The target is Lachesin from Araneoidea spiders: MGAYLCIAANGVLPSVSKRIILQVNFRPKIRVPNQLVGAASGSDVVLECRLEASPSPLTSWIRSEGIMLLNNRKYDITEEKNGYKINMKIKIYGLSEKDFGSYKCVAKNTLGEKEGFIRLYEIPPPTANPKVTQHYEVYLPRLRGK

The starting design is a 78-residue minibinder: DKNGSESVRFIPSVEKNGEKITAIIEYDPKKGKIKIKIKTKHPDLQNVNIKHYGEYSIESAEAAAKAAAEFIELVLSQ

Modelled complex:
């Protein structure tokens, strides 16, 4: 991906330059910076997928039930594009119990389709008595498998 | 623990089609961070990262561990 400049000069004639643009098309690739995202109920969260594709893909955010998410008062969906790189973000306002679960970012162009997955989980509220949260074992006696 | 450098680990396992995948979620109260490692060659389970928008605690580390297991199950069902 890029522009190449070819220049010829001989000192007697005007310089000649020719710009050659090489574009390589490829199926989407998705990288998810954080596949596990934790947030408290009532807070806001941003989920992010970073993708590369050429030609530019159709993109979407999908809940685990297959429901496509759209811009509205609950969801603020944005994309930042720099050449073949696209940074997909969805901000989810006022998390409720139903918002925790699986989310999918999807990118599709004429050469293929790719998906990335994110699990949004609830951070439990802190206990009113912190000493309950202090009763964790430093050494766990049992590992699964025996 | 009284040495001030101990961490707490949750080690959830997910088994599907005879394959067992184990994650290690480590909470370090001294660093205030939760880390995750997944022992597998599955390409979609390499370099799994966690972003935690709240207070780090043993309870939130347990929540992260449950989420990791659910994420692994989701990936394996695709």
């Amino acid at each position: 991906m890029g522009a190449y400049l070819c220049i010829a000069a001989n000192g007697v004639l005007p310089s000649v330059s020719k710009r050659i643009i090489l574009q390589v098309n490829f199926r989407p690739k998705i990288r998810v910076p954080n596949q596990l995202v934790g947030a408290a109920s009532g807070s806001d969260v941003v989920l992010e997928c970073r993708l590369e594709a050429s030609p530019s893909p159709l993109t979407s955010w999908i809940r685990s039930e297959g429901i496509m998410l759209l811009n509205n008062r609950k969801y603020d969906i944005t994309e930042e594009k720099n050449g073949y790189k696209i940074n997909m973000k969805i901000k989810i306002y006022g998390l409720s119990e139903k918002d925790f679960g699986s989310y999918k970012c999807v990118a599709k162009n004429t050469l293929g389709e790719k998906e990335g997955f994110i699990r949004l989980y609830e951070i439990p509220p802190p206990t009113a008595n912190p000493k309950v949260t202090q009763h964790y074992e430093v050494y766990l006696p049992r590992l699964r498998g025996k | 623990d009284k040495n001030g450098s101990e961490s707490v680990r949750f080690i959830p396992s997910v088994e599907k089609n005879g394959e067992k995948i184990t994650a290690i979620i480590e909470y370090d109260p001294k660093k205030g961070k939760i880390k995750i490692k997944i022992k597998t060659k599955h390409p979609d389970l390499q370099n799994v990262n966690i972003k935690h928008y709240g207070e780090y605690s043993i309870e939130s580390a347990e929540a992260a561990a449950k989420a990791a297991a659910e994420f692994i199950e989701l990936v394996l069902s695709q």

The site lies mainly on the target's β-strands. The binder's fifth strand and the loop after it, N49 to Y53, form backbone hydrogen bonds with target Q35, L36 and G38, while the binder's helix lies across target F117, R119 and Y121. All structures and outcomes described here come from computation, not from laboratory measurement.

Each design makes replacements in the binder and is compared with the baseline, the best design so far. Its replacements are carried forward only if it becomes the new baseline.

## Design 1

In the binder's helix, F71 rests against target Q35, L36, F117 and R119. What happens when F71Y adds a hydroxyl to its ring?

Predicted binding is about the same. The pose shifts, and Y71 keeps target Q35, L36 and F117 but loses R119. Either aromatic ring seems able to cover this patch.

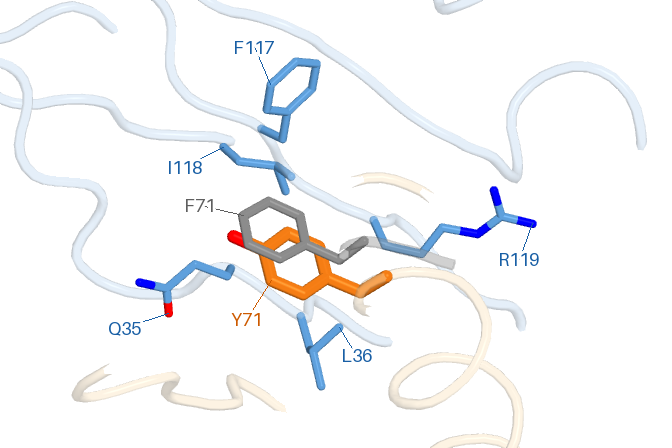
F71Y with target Q35, L36, F117 and R119, showing the old side chain in gray, the new one in orange and target residues in blue. Only one of the repeated predictions is pictured each time, with dashes for its possible hydrogen bonds; the description keeps to bonds found in a majority of the models.

## Design 2

Binder K20 has no steady target contact, G54 grazes target I123, and S60 lightly touches target Y121, I123 and P124. How do K20Y, G54F and S60L fare together?

Computed binding goes down sharply. The binder cannot be placed with confidence, so its new contacts are unknown. Bulk at 54 and 60 may crowd the region around target I123, or the loop may need glycine's flexibility, but no replacement can be singled out.

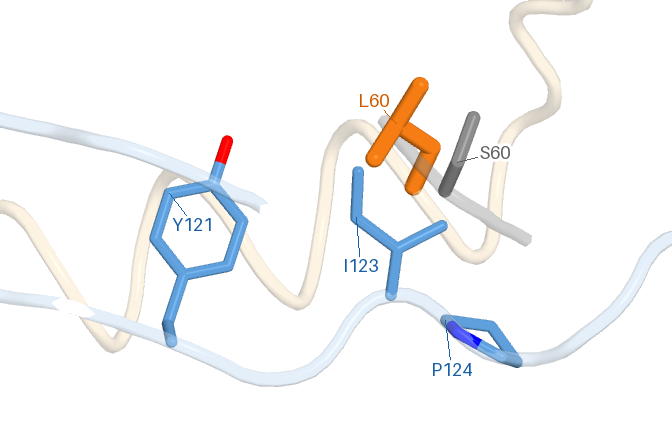
S60L with target Y121, I123 and P124.

## Design 3

A68, in the binder's helix, just reaches target L36. What does A68P do?

The design is predicted to bind worse. P68 sits more fully against target L36, while binder A63 trades target Y121 for P124. Proline lacks the amide hydrogen needed for helical hydrogen bonding, so it probably distorts the helix.

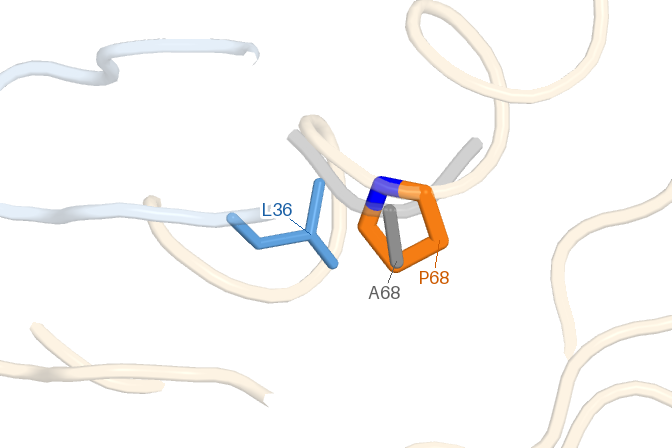
A68P beside target L36.

## Design 4

Binder I50 contacts target L36 and Y121, E59 brushes target P124 and T133, and A64 lies against target Y121. What follows from I50M, E59R and A64S?

Computed binding stays about level, though the pose shifts. M50 and S64 keep the same partners, and R59 settles against target P124 and A128. Methionine plausibly serves as a hydrophobic stand-in for isoleucine.

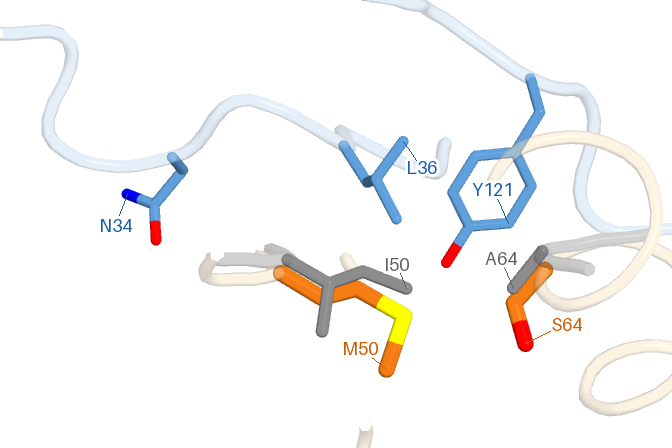
I50M and A64S with target N34, L36 and Y121.

## Design 5

I58, in the binder's helix, makes no lasting contact with the target. What is the effect of I58E?

Predicted binding is improved, and this design becomes the baseline. The pose shifts, and E58 makes only glancing contact with target T133, too little to explain the gain. Glutamate may suit an exposed position near the start of the helix better than isoleucine does.

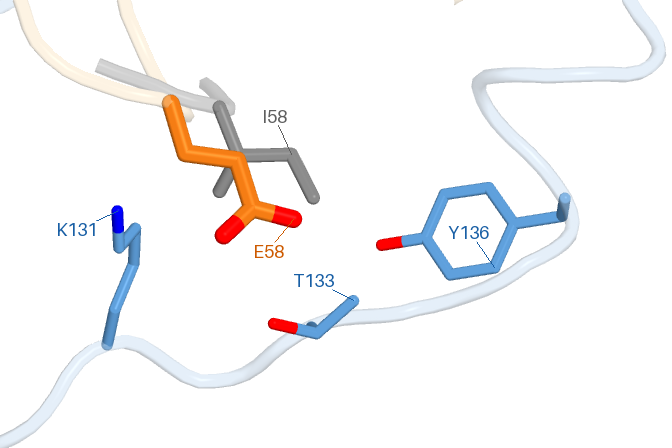
I58E with target K131, T133 and Y136.

## Design 6

Binder S13 grazes target R144, P29 has no steady partner on the target, and E62 brushes target Q134. What comes of S13I, P29K and E62R?

Predicted binding is essentially unchanged. None of the new side chains holds a target contact, suggesting that the light touches at 13 and 62 contribute little.

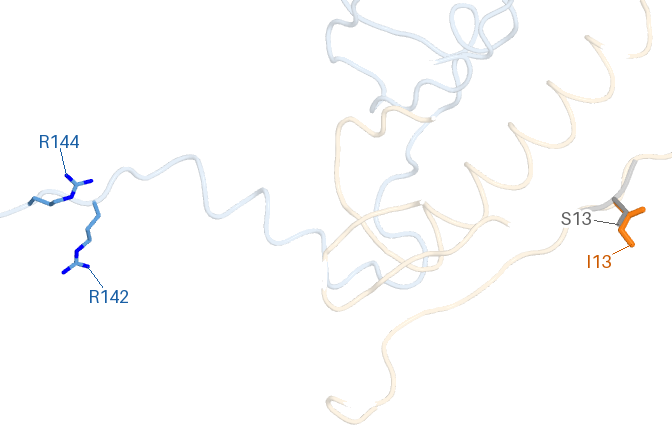
S13I with target R142 and R144.

## Design 7

Binder A64 lies against target Y121. How does the larger, branched side chain of A64V fare?

Computed binding hardly moves. V64 still meets target Y121, while binder Y53 gains a contact with target G38 and binder N49 loses one with target N34. There appears to be room for valine, but no benefit.

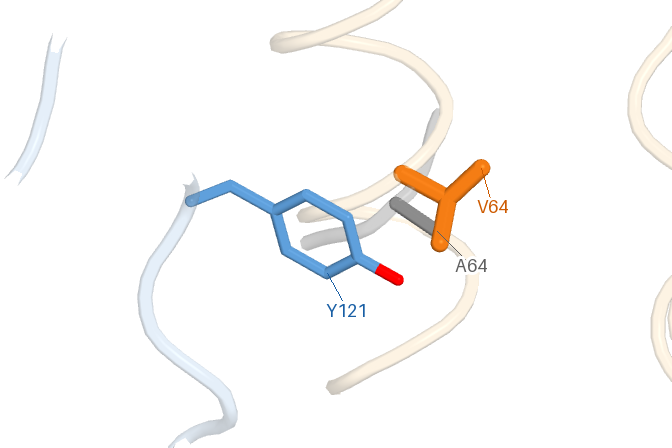
A64V beside target Y121.

## Design 8

With E58 in the baseline, binder F71 still contacts target Q35, L36, F117 and R119. What does F71Y do in this setting?

The design is again predicted to bind about as well as the baseline. Y71 gives up target R119 and retains the other partners, so the shared ring probably matters more than the hydroxyl.

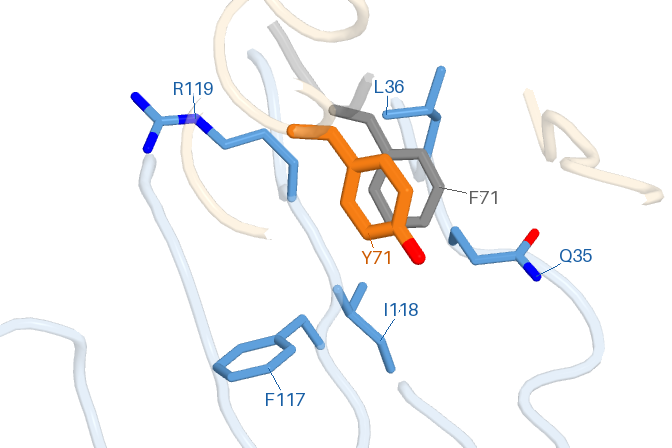
F71Y among target Q35, L36, F117 and R119.

## Design 9

S13, in the binder's second strand, only skims target R144. Does S13Q alter predicted binding?

It remains much the same. Q13 has no steady target contact, which fits a peripheral role for this position.

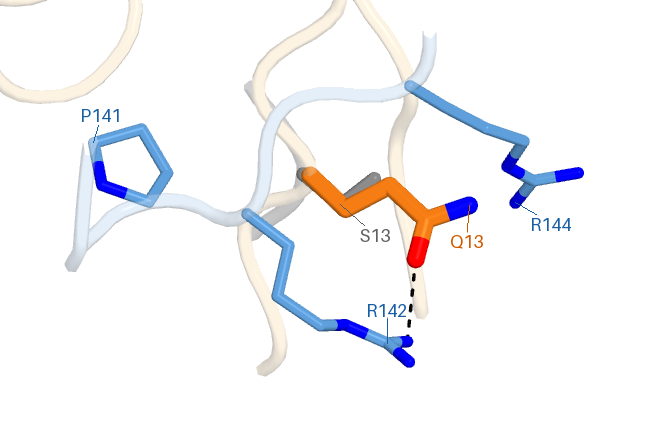
S13Q with target P141, R142 and R144.

## Design 10

Binder S13 skims target R144, and A67 rests on target Y121. Binder K51 contacts target N34 and pairs through its backbone with target L36 and G38. What results from S13E, K51N and A67S?

The result is a predicted loss. E13 has no lasting contact, while N51 and S67 keep their partners, so the contacts offer little explanation. Asparagine is less suited to strands than lysine, and serine is more polar and less suited to helices than alanine. Either could contribute, as could the new charge at 13.

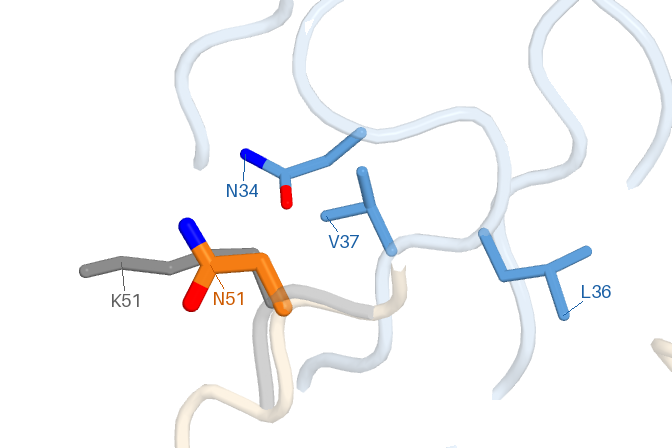
K51N with target N34, L36 and V37.

## Design 11

Binder N47 makes a backbone hydrogen bond to target Q35, I50 now contacts just target L36, and L74 leans on target F117. How do N47D, I50L and L74E fare?

There is no clear predicted gain or loss. D47 loses the hydrogen bond, and L50 reaches both target L36 and Y121. E74 stays against target F117, adding a hydrogen bond to target S102 and a salt bridge with target R119. The lost bond and the cost of partly burying a charge may offset these additions.

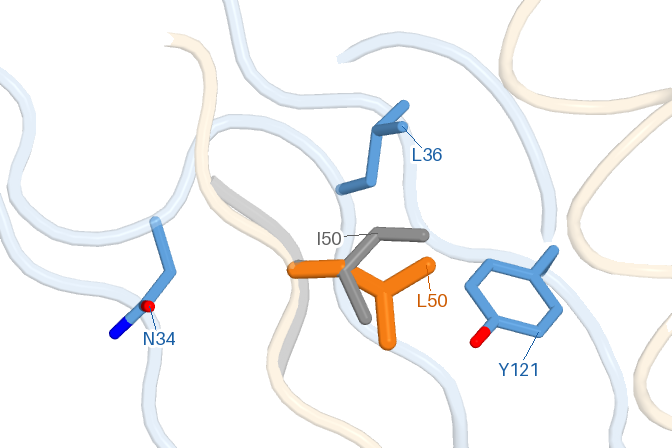
I50L with target N34, L36 and Y121.

## Design 12

Binder V48 nestles against target Q35 and L36, E62 brushes target Q134, and L74 contacts target F117. What do V48S, E62Y and L74S do together?

This design is expected to be a weaker binder. S48 hydrogen-bonds to target Q35 but leaves L36, Y62 has no steady contact, and S74 only grazes target S102. The pose shifts, bringing binder I36 and D44 onto the target, while binder N47 and N49 each lose a hydrogen bond to target Q35. Lost hydrophobic contact at 48 and 74 is a likely cause, though their effects cannot be separated.

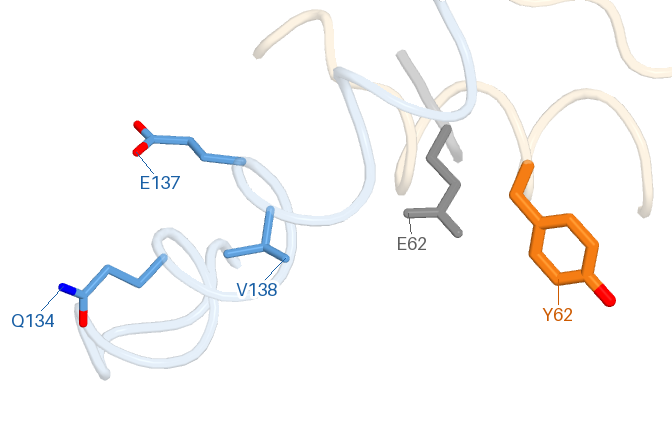
E62Y with target Q134, E137 and V138.

## Design 13

Binder E59 lies against target P124. What happens when E59A shortens the side chain and removes its charge?

Predicted binding holds about steady. A59 only just reaches target P124, which suggests that neither close contact nor negative charge is needed here.

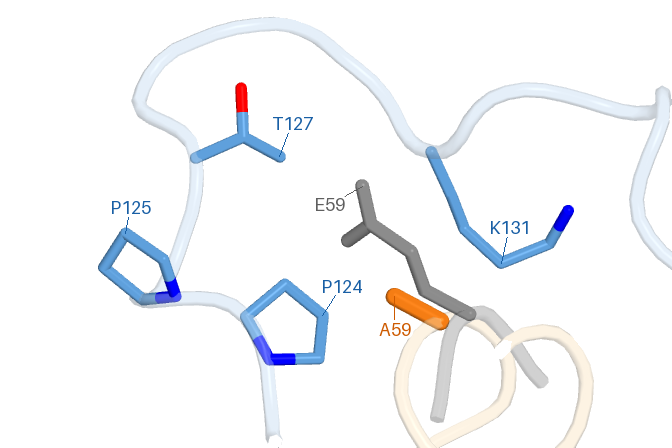
E59A with target P124, P125, T127 and K131.

## Design 14

What if binder E59, against target P124, is instead shortened with its charge retained, as E59D?

Computed binding is about unchanged. D59 lightly touches target P124 and T127. This position probably tolerates variety because it sits at the rim of the interface.

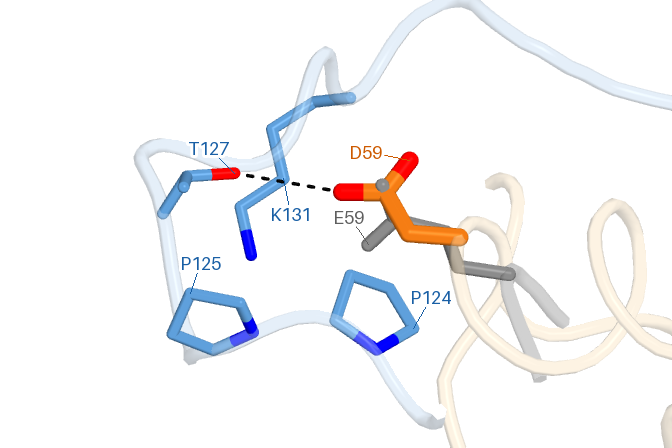
E59D with target P124, P125, T127 and K131.

## Design 15

Binder Y53 covers target V37, A39 and V45 and shares a backbone hydrogen bond with target G38. Binder E59 and L74 contact target P124 and F117, respectively. What follows from Y53L, E59L and L74I?

Predicted binding is greatly reduced, and no reliable placement of the binder emerges. Since position 59 accepts other replacements, suspicion falls more on the loss of the broad ring at 53. Isoleucine at 74 may also fit the helix less well, and none of these replacements is tested alone.

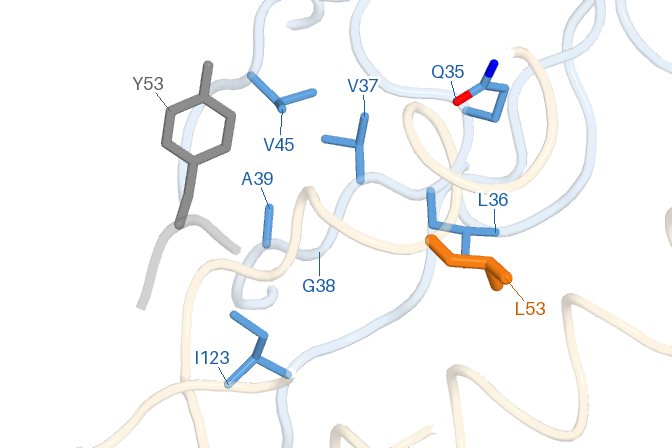
Y53L, laid onto the baseline's pose, with target V37, G38, A39 and V45.

## Design 16

Binder P29 has no steady target contact, I50 meets target L36, and F71 rests against target Q35, L36, F117 and R119. What is the effect of combining P29K, I50L and F71Y?

Computed binding goes up, making this the new baseline. K29 holds no target contact, L50 spans target L36 and Y121, and Y71 keeps target Q35, L36 and F117. The pose shifts, and binder N49 loses contact with target N34. Each replacement has appeared earlier in a design with no predicted gain, so the benefit may depend on the combination, perhaps on L50 and Y71 fitting together around target L36.

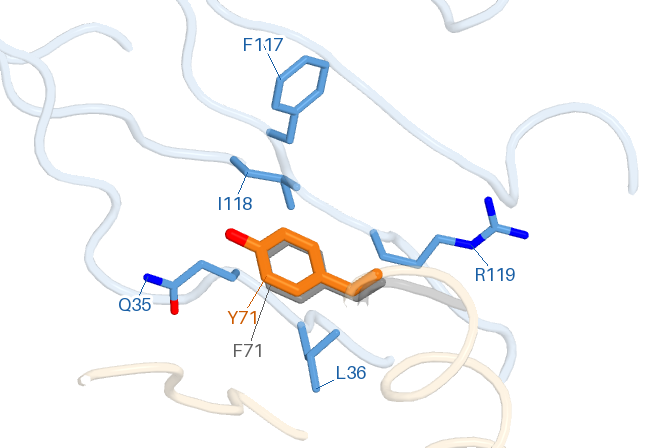
F71Y with target Q35, L36, F117 and R119.

## What the target wants from a binder

The best design overall is design 16, which carries P29K, I50L, I58E and F71Y and is predicted to bind better than the start: DKNGSESVRFIPSVEKNGEKITAIIEYDKKKGKIKIKIKTKHPDLQNVNLKHYGEYSEESAEAAAKAAAEYIELVLSQ

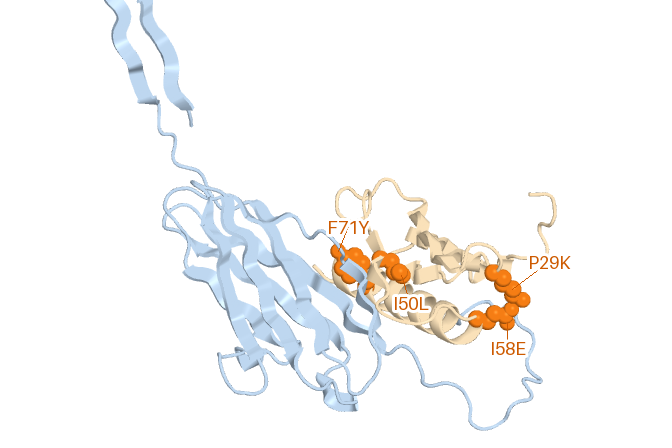
The final complex, with the target in pale blue, the binder in pale orange and the side chains that differ from the start as orange spheres.

The predictions favor a binder whose residues 49 to 53 pair through the backbone with target Q35, L36 and G38, with hydrophobic side chains alongside. Binder V48 covers target Q35 and L36, and L50 bridges target L36 and Y121. Rings follow: binder H52 hydrogen-bonds to target Y121, and Y53 lies over target V37 and V45.

On the binder's helix, the favored arrangement has small side chains at 63, 64 and 67 against target Y121, a glutamate at 70 pairing with target R119, and an aromatic ring at 71 over target Q35, L36 and F117. Binder position 74 appears to need enough length to reach target F117. The predictions also favor glutamate over isoleucine at binder position 58, and K29, L50 and Y71 as a set, while positions 13 and 59 allow some variety.

The predictions argue against proline at 68 in the binder's helix. With less certainty, because these replacements come in groups, they also argue against bulk at binder positions 54 and 60, removing the ring at 53, serines at 48 and 74, and asparagine at 51 together with serine at 67.